Editing a minibinder against a Fic family protein

The target was a Fic family protein from the Rhizobium/Agrobacterium group.

Target sequence: MMADVYRSWYRPLRHEGLFHWHSMLMAGNRYIETVGAYRTHEDAMQIVSGRLDKPTIHFEAPPSRQVTDEMETFIAWFNQSGPNGQTSLQALTRAAVGHLYFESIHPFEDGNGRIGRALAEKSRRKT

Starting binder: MTRAEIFVDAAAYLVRQPGIRAEIVLTMLNMYESLLENDPDTTDDELAAARERFDEARRAIRARQ

Folding the sequences together gives this model.
């Protein structure tokens, strides 16, 4: 997956685009069950923050059953906040907000950090 | 503006957007605070000022509930 490769550059963000990125990123990964689709396991998913020498801070992501609906809302926001959208943001602000919003949903079993970073790069490029 | 102030302004904007839940925005503020705490370039003074702004922002968002 190369953030700067595609026609997706000019197109609105879609679920299918995220699935494609995840499939490319996770190609050959034998440690996760779901590749190219949002997580489906029922276990609580934690977003872990902190350093090894300090208390770890955990943020709980939405349950897997809510991921598709949360991602629908996120995608609509991402598209409307672009430079030609109705509620556009400065590119750097949009990148930071979009990255953390995506991470707060944590929609994939693994690879969320790298996909979140690719989204931040996409939001900074207008053309 | 400081990076914390910029993010607080963005959170205030975000919570007013259609369909975005306050709970998600509060989580985003908490995650950004954690990023500042773990950034080796963050000074103690910067962190204290940022926490004050984040506390204000979280209170304002919760008051809208």
């Amino acid at each position: 997956m190369m953030a700067d490769v595609y026609r997706s550059w000019y197109r609105p963000l879609r679920h299918e685009g995220l699935f494609h990125w995840h499939s490319m990123l996770m190609a050959g990964n034998r440690y996760i069950e779901t590749v190219g689709a949002y997580r489906t396991h029922e276990d609580a998913m934690q977003i872990v923050s902190g350093r090894l020498d300090k208390p770890t801070i955990h943020f709980e992501a939405p349950p897997s059953r809510q991921v598709t609906d949360e991602m629908e809302t996120f995608i609509a926001w991402f598209n409307q906040s672009g430079p030609n959208g109705q509620t556009s943001l400065q590119a750097l602000t949009r990148a930071a907000v979009g990255h953390l919003y995506f991470e707060s949903i944590h929609p994939f079993e693994d690879g969320n950090g790298r996909i979140g970073r690719a989204l931040a790069e996409k939001s900074r490029r207008k053309t | 503006m400081t990076r914390a102030e910029i993010f607080v302004d963005a959170a205030a904007y975000l919570v007013r957007q259609p369909g975005i839940r306050a709970e998600i925005v509060l989580t985003m503020l908490n995650m950004y605070e954690s990023l500042l705490e773990n950034d080796p370039d963050t000074t103690d003074d910067e962190l204290a000022a940022a926490r004050e702004r984040f506390d204000e922002a979280r209170r304002a968002i919760r008051a809208r509930q």

All structures and outcomes here were computed rather than measured, with effects on binding inferred from how modelled complexes scored.

Round 1. The combination p.Phe7Ala + p.Tyr13Arg + p.Leu35Ser was predicted to be damaging. The binder's Phe7 had packed against target Val97 and Leu100, and its Leu35 against Leu100, but neither small replacement held a steady contact. Arg13 lay against target Thr93, giving up the tyrosine's hydrogen bond to Thr87 and contact with Leu89. New hydrogen bonds elsewhere evidently did not compensate. Lost hydrophobic packing was a plausible cause, though no edit could be blamed individually.

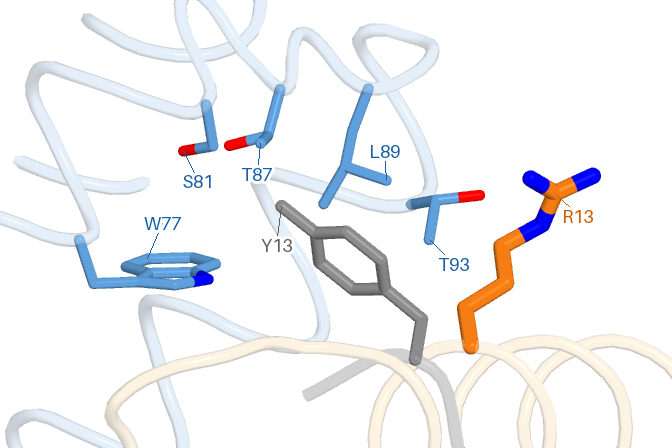
The binder's p.Tyr13Arg edit near target Trp77, Thr87, Leu89 and Thr93, with the old side chain gray, the new one orange and target residues blue. Throughout, dashed lines are the polar contacts of just the one model drawn; some don't hold up in repeat predictions, and the text doesn't count them.

Round 2. With p.Phe7His + p.Arg21His + p.Asn38Leu, the design was far inferior to the incumbent by the score. It could not be placed reliably on the target, so its contacts were unknown. The edits made the binder's ring beside target Val97 and Leu100 more polar, removed the arginine that formed a salt bridge with target Glu70, and replaced the asparagine lying against target Arg51.

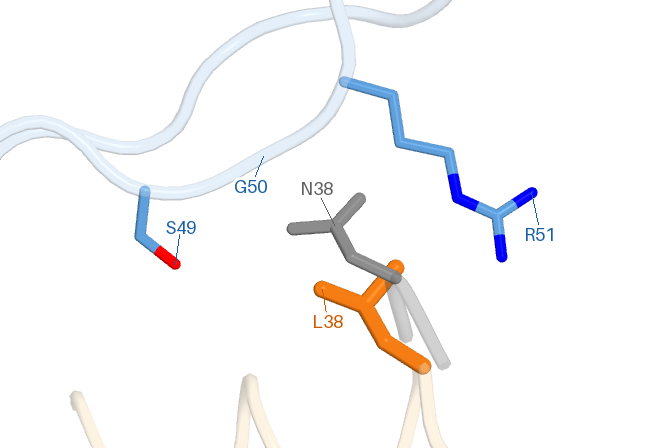
The binder's p.Asn38Leu edit beside target Ser49, Gly50 and Arg51.

Round 3. The set p.Tyr13Leu + p.Arg21Tyr + p.Leu35Asp was predicted to be severely damaging. No trustworthy binding arrangement emerged. Leucine could not reproduce the hydrogen bond from binder Tyr13 to target Thr87, tyrosine lacked the charge to pair with target Glu70, and aspartate brought a charge to a position that had touched hydrophobic target Leu100. Any of these could have contributed.

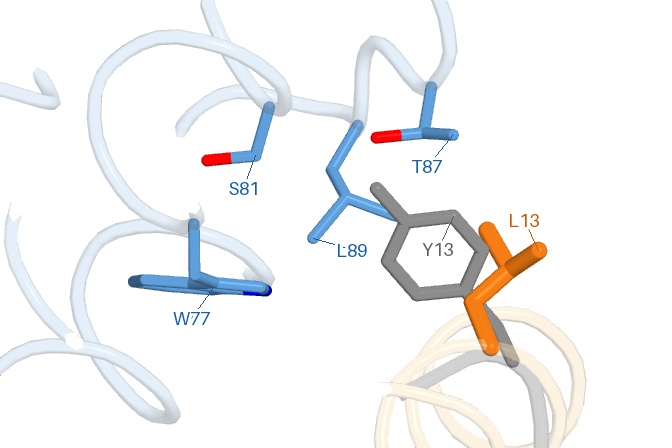
The binder's p.Tyr13Leu edit with target Trp77, Ser81, Thr87 and Leu89.

Round 4. By the score, p.Ala10Lys + p.Leu14Met + p.Ile20Leu was inferior, and the starting design remained the incumbent. The binder docked differently. Position 10, formerly just brushing target Thr93 and Val97, now met Phe59 and hydrogen-bonded to the Glu60 backbone. Met14 also moved to Phe59, abandoning the leucine's site on target Trp77, Val97 and Tyr101. In the loop, Leu20 only grazed target Leu100, whereas isoleucine had rested on Trp77 and Tyr101. The original fit against these aromatic residues appeared preferable.

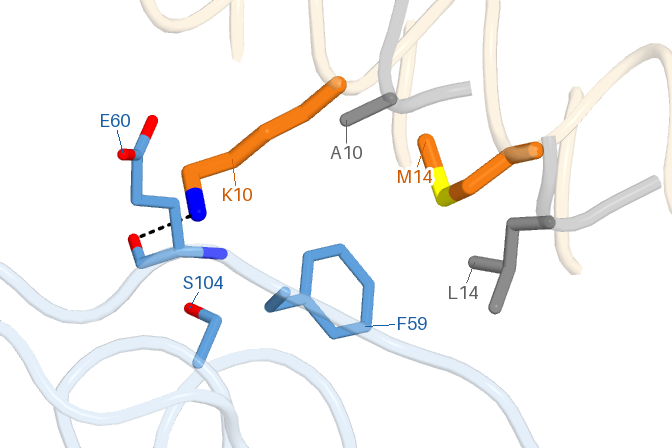
The p.Ala10Lys + p.Leu14Met edits near target Phe59, Glu60 and Ser104, with the old binder laid onto the new pose.

Round 5. On its own, p.Arg21Ala was predicted to be damaging. The binder's loop lost its salt bridge to target Glu70, and alanine found no stable partner. Binder Met31 also lost touch with target Glu103. This isolated edit suggested that a long, positively charged side chain was useful opposite Glu70.

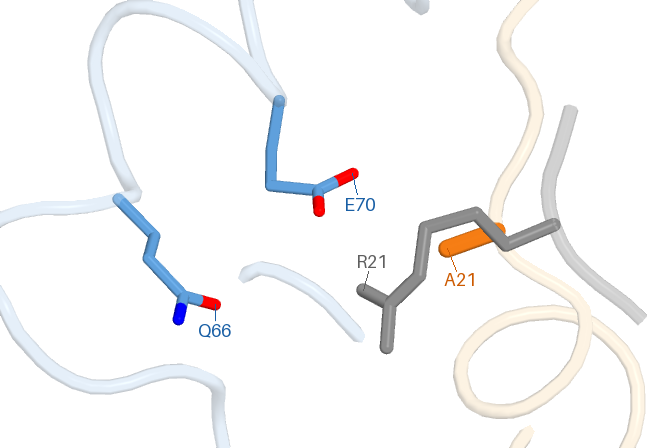
The binder's p.Arg21Ala edit opposite target Gln66 and Glu70.

Round 6. The edit p.Met28Phe proved far inferior by the score. Met28, in the binder's second helix, had nestled against target Val97, Leu100 and Tyr101, while the variant yielded no dependable model of the complex. Both residues are hydrophobic, so shape was the likelier problem: a rigid ring may not have fitted where a slender, flexible chain did.

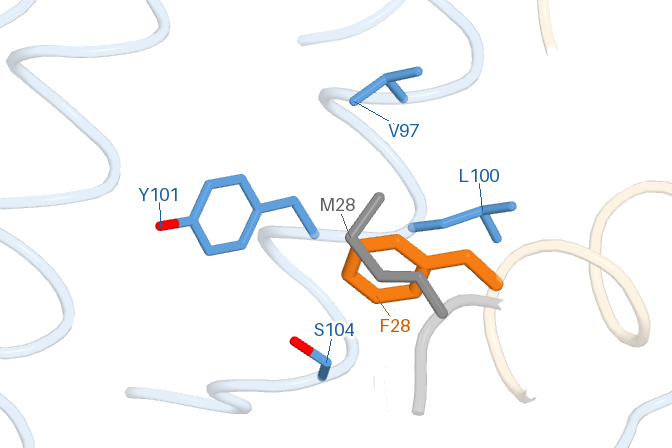
The binder's p.Met28Phe edit among target Val97, Leu100, Tyr101 and Ser104.

Round 7. The edit p.Ser34His was predicted to be advantageous and entered the incumbent. Serine in the binder's second helix had scarcely reached the target's strand residues Ser49, Ile57 and Phe59. Histidine packed against them all and hydrogen-bonded to Ser49, although binder Asn38 lost contact with target Arg51. A larger, polar ring apparently suited this surface, where a hydroxyl group lay beside hydrophobic side chains.

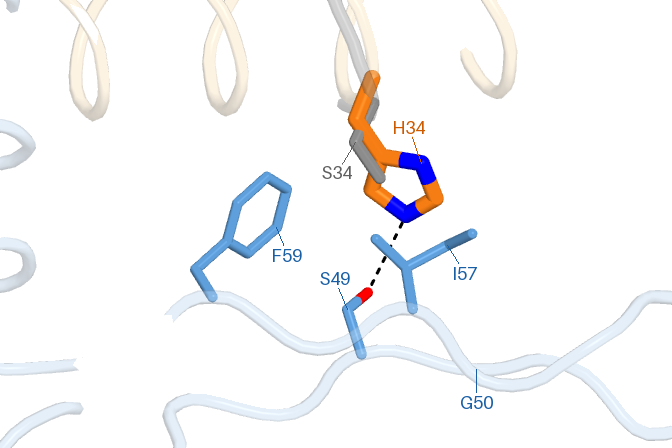
The binder's p.Ser34His edit beside target Ser49, Gly50, Ile57 and Phe59.

Round 8. By the score, p.Ala22Asp was superior, and it was carried forward with His34. Neither residue at this position in the binder's second helix made steady contact with the target, so the gain had no direct explanation. Elsewhere, binder Ile6 reached target Leu92, Phe7 shifted from Val97 and Leu100 to Ala96, and Tyr32 hydrogen-bonded to the Ala96 backbone, while Tyr13 lost its bond to Thr87. Aspartate often stabilizes the beginning of a helix, and may have acted indirectly in that way.

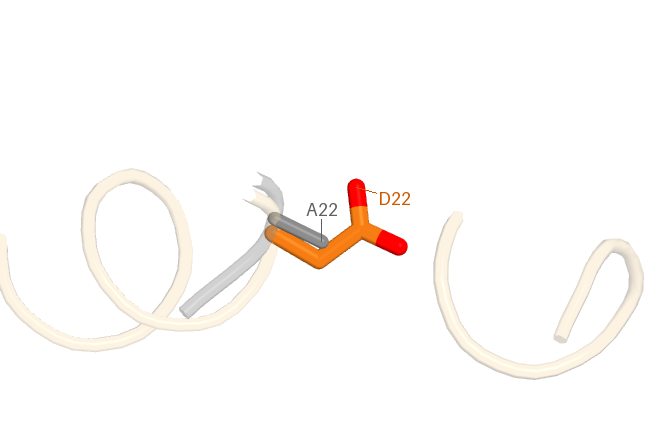
The binder's p.Ala22Asp edit, with no target residue near enough to be drawn.

Round 9. The combination p.Tyr13Phe + p.Ile20Val + p.Ile24Lys was predicted to be highly damaging. In the incumbent, binder Tyr13 hydrogen-bonded to target Trp77 and packed against Trp77, Leu89 and Val97. Phenylalanine, lacking the hydroxyl, lay instead against Thr93, Arg94 and Val97. Binder Val20 and Lys24 both kept contact with target Tyr101, adding a contact with Trp77 and a hydrogen bond to Ser104, respectively. However, binder Ile6 and Phe7 left target Leu92 and Ala96. Displacement of the first helix or a charge beside Tyr101 might have been costly, but the edits were not separated.

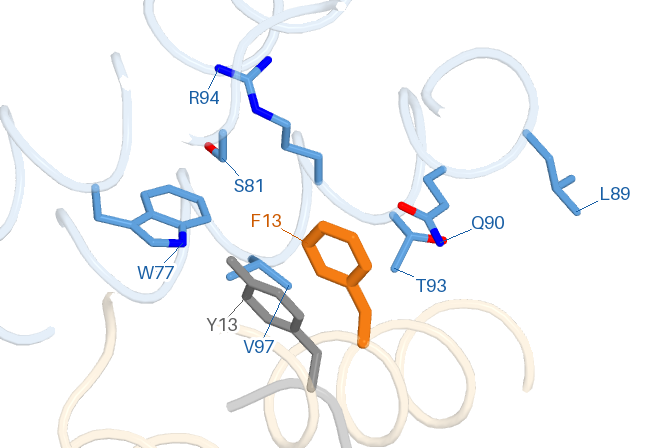
The binder's p.Tyr13Phe edit near target Trp77, Leu89, Thr93, Arg94 and Val97.

Round 10. With p.Met28Ala, the design was markedly inferior by the score. Its placement on the target was too uncertain to interpret. Alanine was presumably too short to fill the space methionine occupied against target Val97, Leu100 and Tyr101. Together with the phenylalanine result, this pointed to a site sensitive to both size and shape.

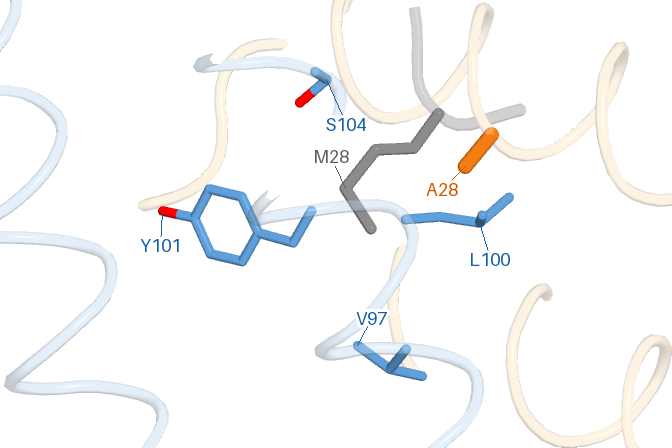
The binder's p.Met28Ala edit with target Val97, Leu100, Tyr101 and Ser104.

Round 11. The edit p.Tyr32Trp was predicted to be damaging. Tyr32, in the binder's second helix, had hydrogen-bonded to the backbone of target Ala96 and Val97 and packed against Ala96 and Leu100. Tryptophan touched Val97 and Leu100 without those bonds. Its bulkier ring may have sat less comfortably against the target helix, and the result did not establish that the hydrogen bonds were needed.

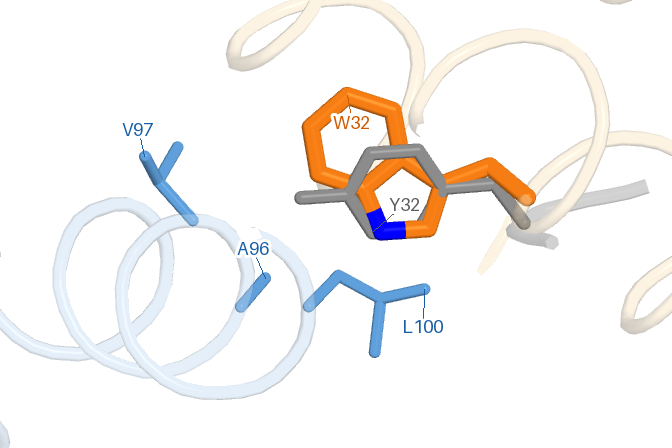
The binder's p.Tyr32Trp edit against target Ala96, Val97 and Leu100.

Round 12. The score rated p.Leu14Ile + p.Met28Arg + p.Leu35Val far inferior to the incumbent. No convincing docked arrangement was found. Arginine introduced a charge at the binder position facing target Val97, Leu100 and Tyr101, making it a natural suspect. The other edits put beta-branched residues, which helices generally favor less, in place of leucines touching target Val97 and Leu100, so they could also have mattered.

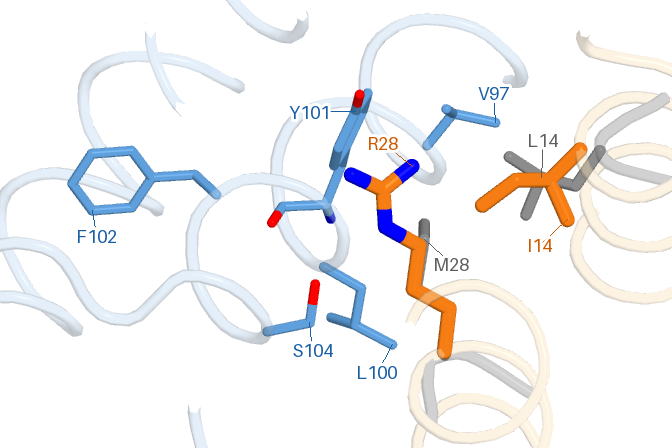
The p.Met28Arg + p.Leu14Ile edits near target Val97, Leu100 and Tyr101, with the variant laid onto the earlier design's pose.

Round 13. For p.Met28Leu, the predicted effect was strongly damaging. Leucine still met target Leu100 and Tyr101, but not Val97. Farther along the binder's helix, Asn30 lost target Phe59 and Leu35 lost Leu100. Similar size and hydrophobicity were therefore not enough. Methionine's unbranched chain probably let the whole helix settle in a way that none of its replacements allowed.

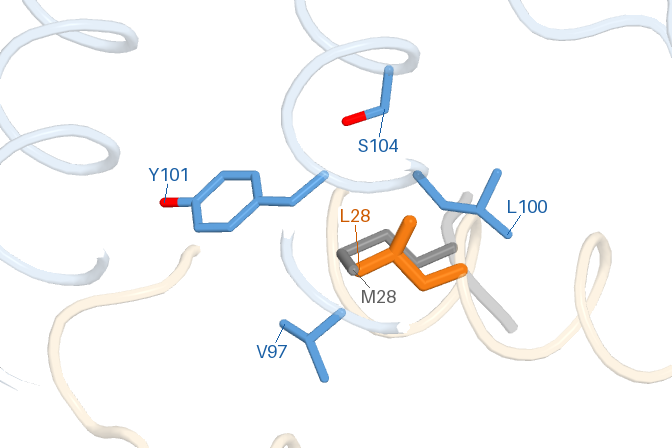
The binder's p.Met28Leu edit beside target Val97, Leu100, Tyr101 and Ser104.

Round 14. The set p.Tyr13His + p.Tyr32Phe + p.Phe54Leu was predicted to be advantageous, and all three edits joined the incumbent. Binder His13 preserved the hydrogen bond to target Trp77 and the contact with Leu89, while no longer packing on Trp77 or Val97. Phe32 kept target Leu100 but gave up Ala96 and the backbone hydrogen bonds, which were thus dispensable in this combination. Position 54, in the third helix, had no steady target contact before or after. Elsewhere, binder Phe7 regained target Leu100, Asp9 packed against and hydrogen-bonded to Thr93, and Met28 lost Val97. The first helix may have seated better, but no single edit could be credited.

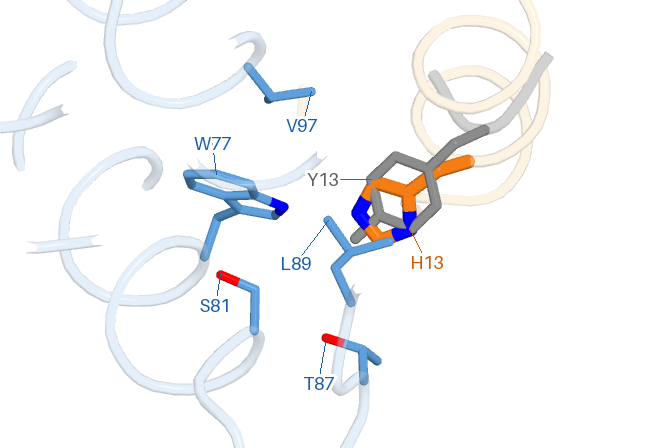
The binder's p.Tyr13His edit near target Trp77, Thr87, Leu89 and Val97.

Round 15. The variant carrying p.Leu14Phe was much inferior by the score. Leucine in the binder's first helix had touched target Val97, and phenylalanine additionally reached Trp77 and Tyr101. Binder Ile6 gained target Thr93, and Ala10 and Phe32 gained Val97, but Phe7 lost Ala96 and Asp9 lost all hold on Thr93. The larger ring seemed to have nudged the helix out of its preferred position, illustrating that extra contacts need not mean a better fit.

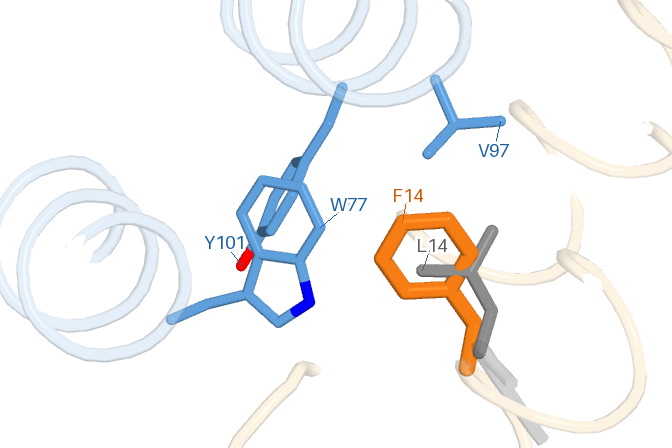
The binder's p.Leu14Phe edit facing target Trp77, Val97 and Tyr101.

Round 16. The edit p.Asp9Glu was predicted to be tolerated, scoring about level with the incumbent, which kept Asp9. In the binder's first helix, glutamate packed against and hydrogen-bonded to target Thr93 just as aspartate had. Either length of acidic side chain apparently sufficed.

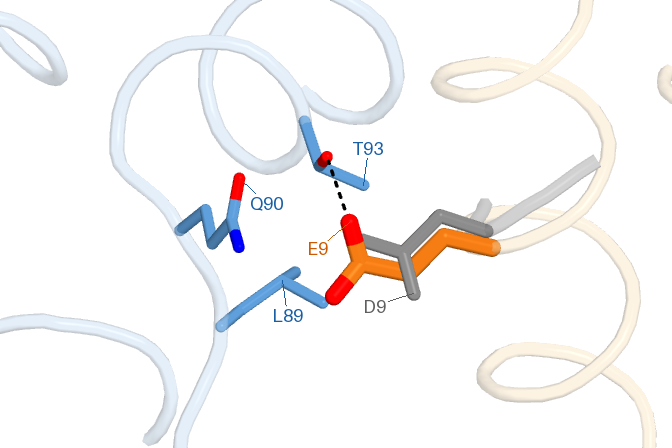
The binder's p.Asp9Glu edit beside target Leu89, Gln90 and Thr93.

The best design overall came from round 14 and carried p.Tyr13His + p.Ala22Asp + p.Tyr32Phe + p.Ser34His + p.Phe54Leu. It was far superior to the starting binder by the score, and its interface was modelled with confidence.

Final binder: MTRAEIFVDAAAHLVRQPGIRDEIVLTMLNMFEHLLENDPDTTDDELAAARERLDEARRAIRARQ

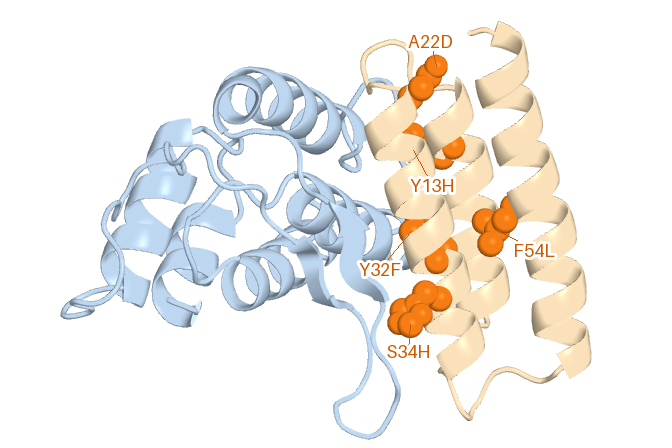
The whole final complex, with the target pale blue, the binder pale orange and side chains that differ from the start as orange spheres.

The predictions favored a closely fitted hydrophobic center over target Val97, Leu100 and Tyr101. Binder Met28 was its most clearly demanding position, preferring methionine to every alternative tried. Around it, binder Phe7, Met31, Phe32 and Leu35 covered Leu100, Leu14 rested on Val97, and Ile20 and Ile24 lay against Tyr101. Binder Ile6 extended this packing to target Leu92, while Thr27, Asn30 and Met31 met target Phe59.

At the edges, the predictions favored polar side chains matched to their partners: binder Arg21 for target Glu70 and Gln66, an acid at position 9 for Thr93, and a hydrogen-bonding ring at position 13 for Trp77. His34 was preferred to serine against target Ser49 and Ile57, although its hydrogen bond was absent from the final model. Asp22 helped without steady target contact, and Leu54 was never assessed alone.

The predictions argued against replacing binder Met28, removing the charge at position 21, or introducing phenylalanine at 14 or tryptophan at 32. Small or polar residues at 7 and 35 and lysine at 24 also looked unpromising, though they were tested only alongside other edits.